The target is an ArsR family transcriptional regulator from Thermoplasmata.

Target sequence: MDPIHISKVLTDEYTIKILTAASRKPVSAYDLCRMYDIPVLRCFNVVKELESLGLLKLEKQIPQTNGNMRKYYGSSIKTATITIENGKLRVKLDWLGRKSGTEESVDLTENKLEILDL

Starting minibinder: SLAEERKKKLKEQLEELKKFLEEKGAEDLAKEVEDVFNDYENELGDEDGYMTDEEFDKFKEEAIEFAQ

Predicted structure:
Amino acid sequence: MDPIHISKVLTDEYTIKILTAASRKPVSAYDLCRMYDIPVLRCFNVVKELESLGLLKLEKQIPQTNGNMRKYYGSSIKTATITIENGKLRVKLDWLGRKSGTEESVDLTENKLEILDL
Amino acid sequence: SLAEERKKKLKEQLEELKKFLEEKGAEDLAKEVEDVFNDYENELGDEDGYMTDEEFDKFKEEAIEFAQ
């Protein structure tokens, strides 16, 4: 999990709206578009990305009488903390319903991964 | 039926949008637009009907902005 990528995702305006709504009760991408006036293309793409990162979890699917399937997502995280300290970016995730969190960091002043020959 | 005619018209509009995006060189975006359209339509229940003209127009404008 790349902490730079995660911090960009977590600070995105639509991610914040989606995770906030999904923390209160399971929500569908369809409901999010209409309730928060989120552009359809952006809304469905952000939901898909958040699920792929594990920040949203599919909680239920409700079949419709026409054969369609509405998917409802809940937030997987309780708390997300982004810290910049001593030239390091640190992202800490506390997962909802878990005892342990996930913490990832990168040294912004010593980004030498390209030159390391280990 | 009216529902079948609405669905056919939406599909025709989607194909026109895809062609436009492809002619602009945005083939990956055209695929993404189709995938999202299908996902949105799959979220609809019987009572919700189909994507409205207003919703499709906003969706189209959004896609065209991404193609820039």

Every structure and every change in binding described here comes from a computer prediction, not from measurement.

## Step 1: positions 39 and 62

Would D39L/E62M improve, impair or maintain binding? It likely impairs it severely.

In the starting binder, D39 on helix 2 rests against target F44 and forms a salt bridge with target K48. E62 on helix 3 hydrogen-bonds to the backbone of target L41 and R42. Neither hydrophobic side chain can supply those polar bonds, but the variant has no reliable pose, so we cannot tell which replacement matters. We keep the starting design.

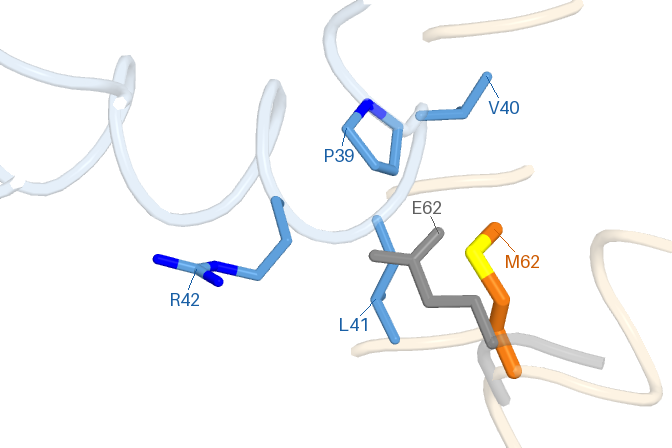
E62M beside target P39, V40, L41 and R42, with the old side chain gray, the new one orange and target residues blue. Only one of the repeated predictions is pictured each time, with dashes for its possible hydrogen bonds; only those that persist from model to model count as bonds in the text.

## Step 2: positions 29, 43, 44 and 46

Up, down or flat: where does L29Q/E43F/L44Y/D46Y take predicted binding? Down.

Binder E43, on helix 2, packs against target Y30, F44 and R70 and hydrogen-bonds with R70 and K71. Phenylalanine there only grazes the target. In the following loop, Y46 gives up the aspartate's bonds to target T65 and N66. Binder Y44 does reach target F44, while position 29 had little contact to lose. The added rings seem a poor trade for hydrogen bonds.

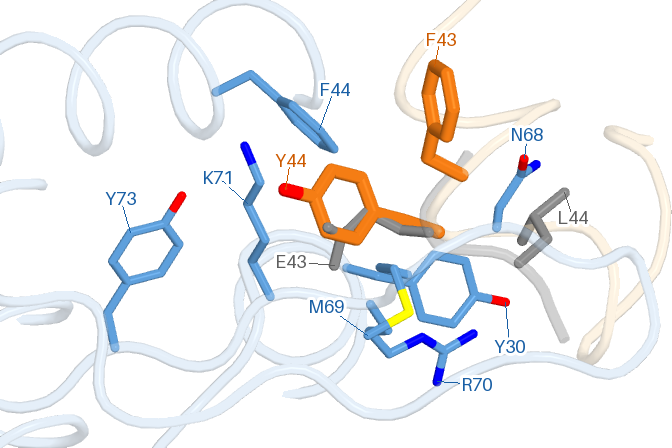
E43F and L44Y near target Y30, F44, R70 and K71.

## Step 3: positions 43 and 46

True or false: is E43L/D46L predicted to bind less tightly than the best design so far? True, and by a wide margin.

Binder L43 retains only the packing on target Y30, and L46 has no lasting contact. The pose shifts, costing helix 2 contacts with target V40, F44 and N45. Perhaps one or both acidic side chains help hold the helix in place.

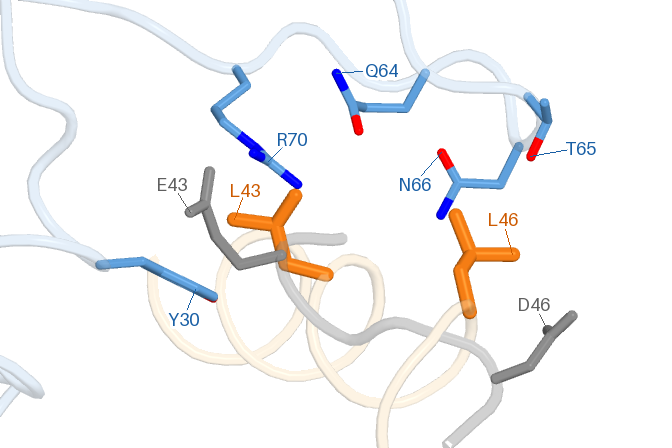
E43L and D46L near target Y30, T65, N66 and R70, with the old binder laid onto the new pose.

## Step 4: positions 36 and 44

Do you expect V36I/L44V to strengthen, weaken or preserve binding? It likely strengthens it.

Both sites lie on helix 2. Binder V44 still packs on target Y30, and its backbone now bonds to target N66 as well as N68. I36 keeps target L41 and F44 but leaves V40, which binder M51 now touches. A shorter side chain at 44 may let the helix end settle closer, though the two effects cannot be separated. Both replacements go forward.

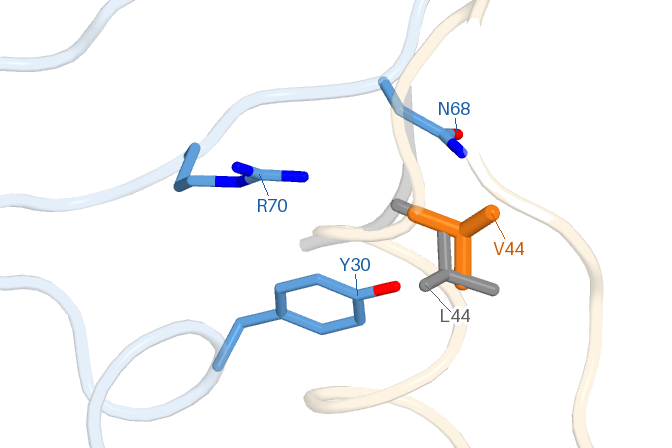
L44V beside target Y30, N68 and R70.

## Step 5: positions 18 and 46

Does K18V/D46S send predicted binding up or down, or leave it flat? Flat.

Position 18, on binder helix 1, makes no stable target contact either way. Binder S46 still hydrogen-bonds to target T65 and N66, so a small polar group appears to serve without the charge. Neither replacement is kept.

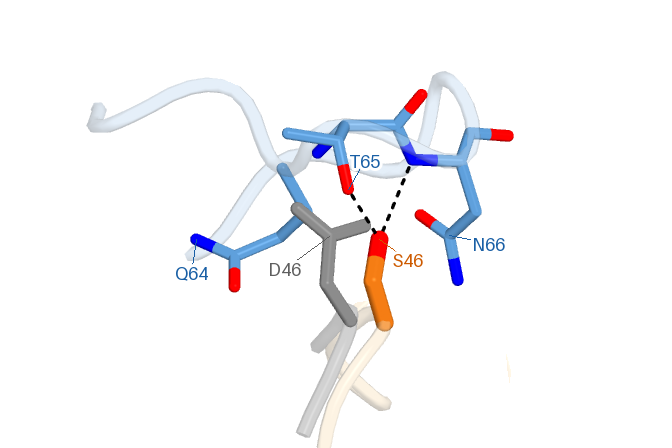
D46S beside target Q64, T65 and N66.

## Step 6: positions 43 and 66

Is it true that E43M/F66Y should bind less tightly than the best design so far? It is; the predicted loss is large.

On binder helix 3, Y66 packs on target L41 just as phenylalanine did. M43 packs well too, against target A29, Y30, F44 and R70, but lacks the glutamate's bonds to the backbone of Y30 and K71. Position 43 is therefore the likelier cause: filling the space apparently does not replace those bonds.

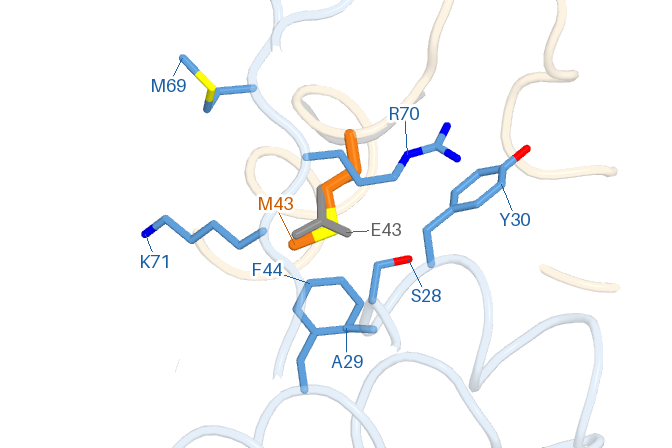
E43M among target A29, Y30, F44, R70 and K71.

## Step 7: positions 42 and 62

Is binding better, worse or unchanged with N42D/E62N? Likely much worse.

Binder N42, on helix 2, pairs backbone to backbone with target M69, while E62 bonds to the backbone of target V40, L41 and R42. The variant takes a different pose, in which D42 merely brushes target N66 and N62 brushes target N45. Changes in charge or reach at either site could be responsible.

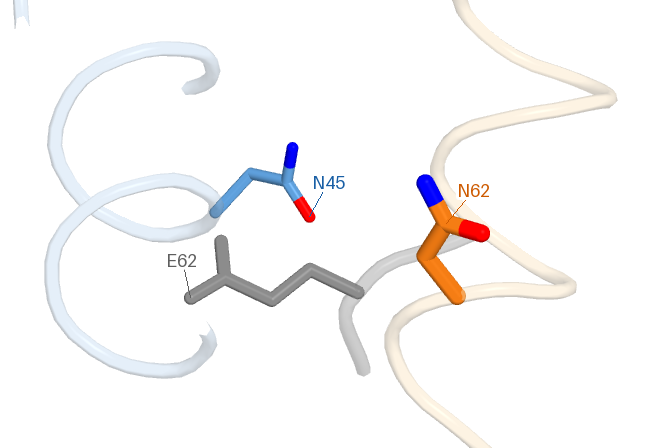
E62N near target N45, with the old binder laid onto the new pose.

## Step 8: positions 43 and 49

Up, down or flat for the predicted binding of E43T/G49W? Sharply down.

No dependable pose emerges, so we can only reason from the old contacts. Threonine is probably too short for the bonds binder E43 makes to the target backbone. Binder G49 sits in the loop just touching target Y30, where tryptophan could crowd the interface or strain the turn.

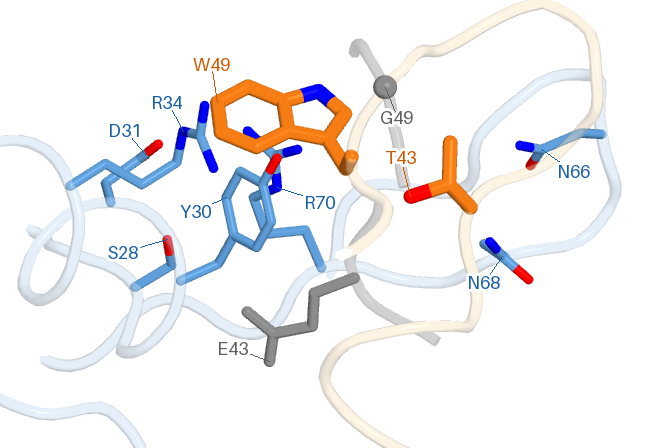
E43T and G49W near target Y30, R34 and R70, with the variant laid onto the earlier design's pose.

## Step 9: positions 32, 39, 40 and 41

True or false: does the model expect E32Q/D39S/Y40F/E41R to bind less tightly than the best design so far? True, far less tightly.

All four sit on helix 2. Binder Q32 keeps the bond to target N45, and S39 still touches target F44. Without the tyrosine hydroxyl, however, F40 cannot bond to target R34, and it also leaves target Y30. R41 loses the backbone bond to target N68, and binder N42 parts from target M69. The damage may be cumulative.

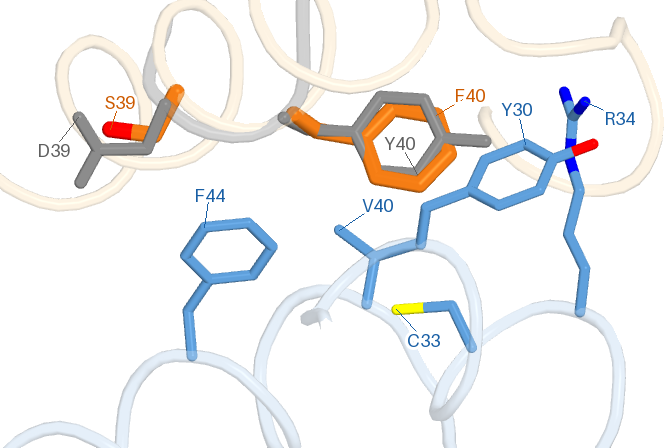
Y40F and D39S near target Y30, C33, R34, V40 and F44.

## Step 10: positions 32, 41, 43 and 48

Would E32M/E41D/E43I/D48L help binding, hurt it or leave it alone? It likely hurts a great deal.

Previously, binder E32 bonded to target N45, E41 to target N68 through its backbone, and E43 to target Y30, R70 and K71. Binder D48, in the loop, formed a salt bridge with target R70. Losing acidic partners for this polar surface is a plausible cause, but the variant cannot be placed with confidence.

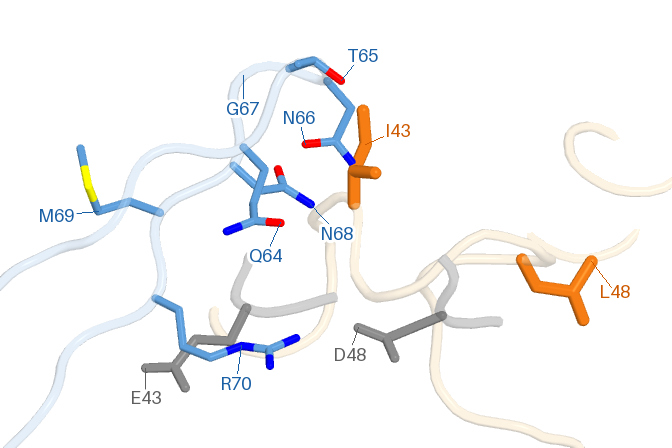
E43I and D48L near target T65, N66, N68 and R70, with the variant laid onto the earlier design's pose.

## Step 11: positions 32, 41, 42 and 44

Which way does predicted binding move with E32I/E41K/N42Q/V44L, if at all? Far down.

Binder I32 cannot hydrogen-bond to target N45. K41 and Q42 make only glancing contacts, losing the backbone bonds to target N68 and M69, and L44 disengages. Leucine at 44 made contact in the starting design, so it is unlikely to explain this alone. Lysine near target R70 may add repulsion.

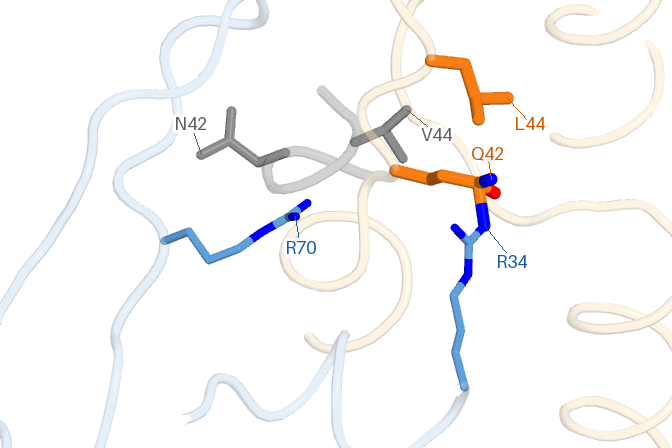
V44L and N42Q with target R34 and R70, the old binder laid onto the new pose.

## Step 12: positions 36, 50, 62 and 66

True or false: should I36V/Y50Q/E62L/F66D bind less tightly than the best design so far? False; it is predicted to bind more tightly.

Binder V36 regains target V40. In the loop, Q50 bonds through its backbone to target R34, where tyrosine had no steady contact. On helix 3, L62 gives up the glutamate's hydrogen bonds but packs on target P39 and R42, while D66 trades packing on target L41 for a salt bridge with R42. That arginine now has both a nonpolar neighbor and a countercharge, which may help. All four replacements go forward.

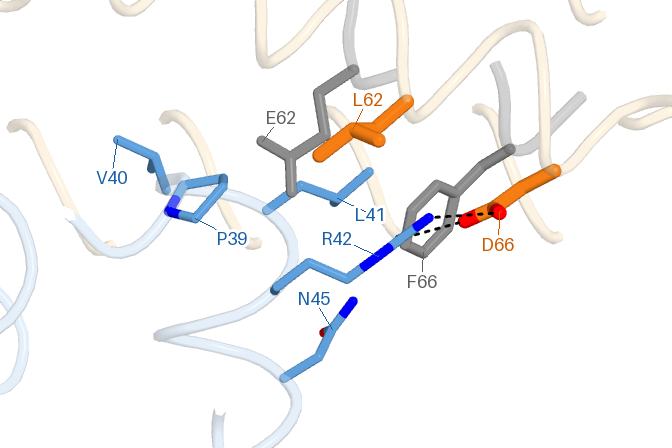
E62L and F66D beside target P39, L41 and R42.

## Step 13: positions 46 and 62

Does D46S/L62E improve, impair or maintain binding? It likely maintains it.

Binder E62 recovers its bonds to the backbone of target V40, L41 and R42. S46 keeps only a backbone bond to target N66, and binder Y40 loses its bond to target R34. Gains and losses may cancel, and position 62 seems to accept either hydrogen bonding or packing. We stay with D46 and L62.

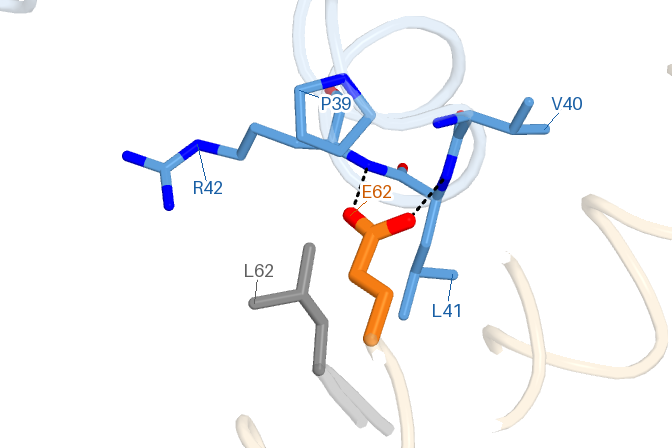
L62E beside target P39, V40, L41 and R42.

## Step 14: positions 41 and 44

Up, down or flat: what does E41Q/V44A do to predicted binding? Up.

Binder A44 still touches target Y30, and its backbone now bonds to target R70 instead of N66 and N68. Q41 loses the bond to target N68, while binder N42 moves from target M69 to N66 and N68. This exchange does not clearly explain the gain, although it fits the idea that a small residue suits position 44. Both replacements go forward.

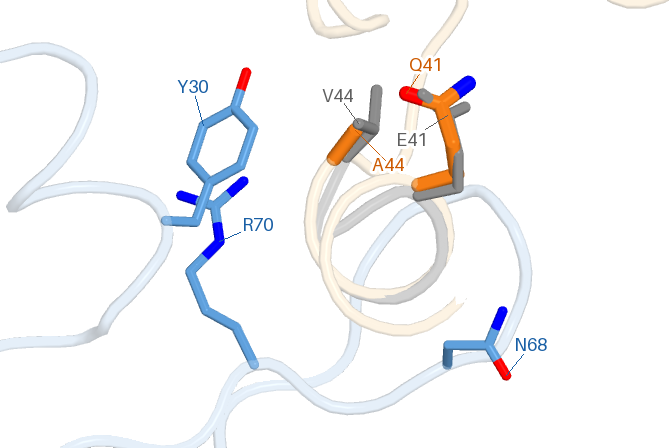
V44A and E41Q near target Y30, N68 and R70.

## Step 15: positions 28 and 66

Would you say D28G/D66F is predicted to bind less tightly than the best design so far? It is.

Binder F66 packs on target L41 and R42 but gives up the salt bridge to R42, and the bridge between binder D39 and target K48 also goes. Charge pairing may be worth more here than packing. Position 28 stays clear of the target, though glycine could loosen helix 2 and share the blame.

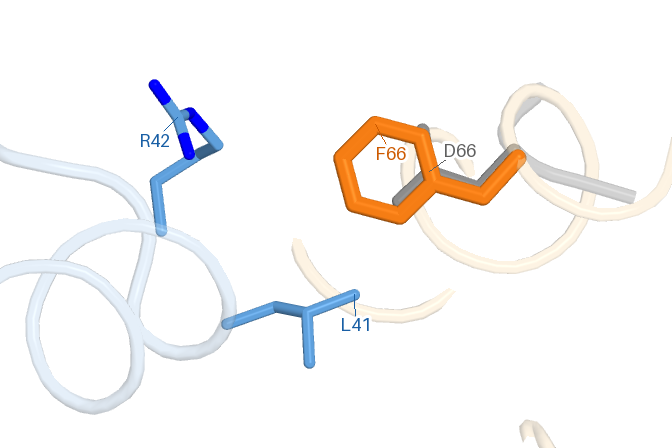
D66F beside target L41 and R42.

## Step 16: positions 36 and 59

Will V36L/F59A raise, lower or preserve binding? It likely lowers it greatly.

Binder V36 on helix 2 and F59 on helix 3 both cover target V40 and L41. L36 leaves V40 and reaches toward target N45, while A59 scarcely reaches L41. Isoleucine at 36 also left V40 without evident harm, so the missing ring is the stronger suspect.

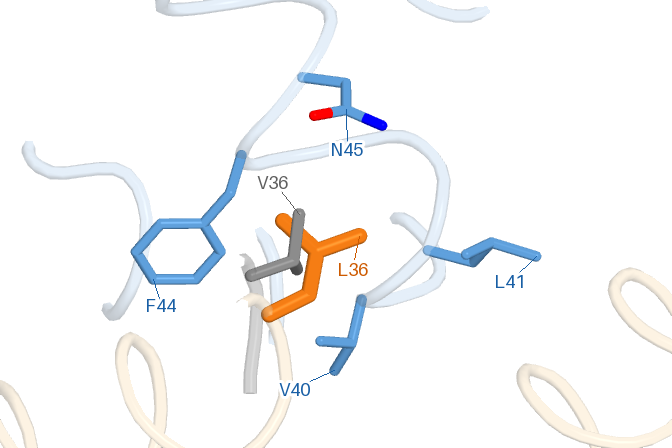
V36L beside target V40, L41, F44 and N45.

## What the target wants

The best design overall comes from step 14. It differs from the start by E41Q/L44A/Y50Q/E62L/F66D, has a confidently modelled interface and is predicted to bind far better.

Final sequence: SLAEERKKKLKEQLEELKKFLEEKGAEDLAKEVEDVFNDYQNEAGDEDGQMTDEEFDKFKELAIEDAQ

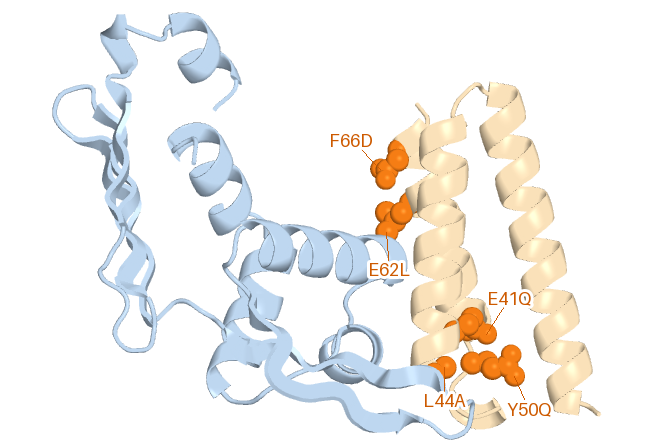
The final complex, with the target pale blue, the binder pale orange and side chains that differ from the start as orange spheres.

Because the replacements came in groups, preferences at single positions are inferences. The predictions favor covering the hydrophobic patch of target V40, L41 and F44 with valine or isoleucine at binder position 36 and aromatic rings at 40 and 59. Tyrosine at 40 can also bond to target R34.

Beside target Y30, R70 and K71, they favor glutamate at binder position 43, since every variant replacing it fares worse. They also favor a small side chain at 44 and aspartate or serine at 46, by the target's T65 and N66 loop. Around the edge, the binder's acidic residues meet the target's basic ones: D39 with K48, E55 with R34 and D66 with R42. Binder position 62 accepts leucine or glutamate.

The predictions argue against trading the binder's polar contacts for hydrophobic bulk at 43 and 46, and against shrinking its F59. Basic residues at binder position 41, replacements of N42 and a large side chain in place of G49 also appear only in variants with much weaker predicted binding.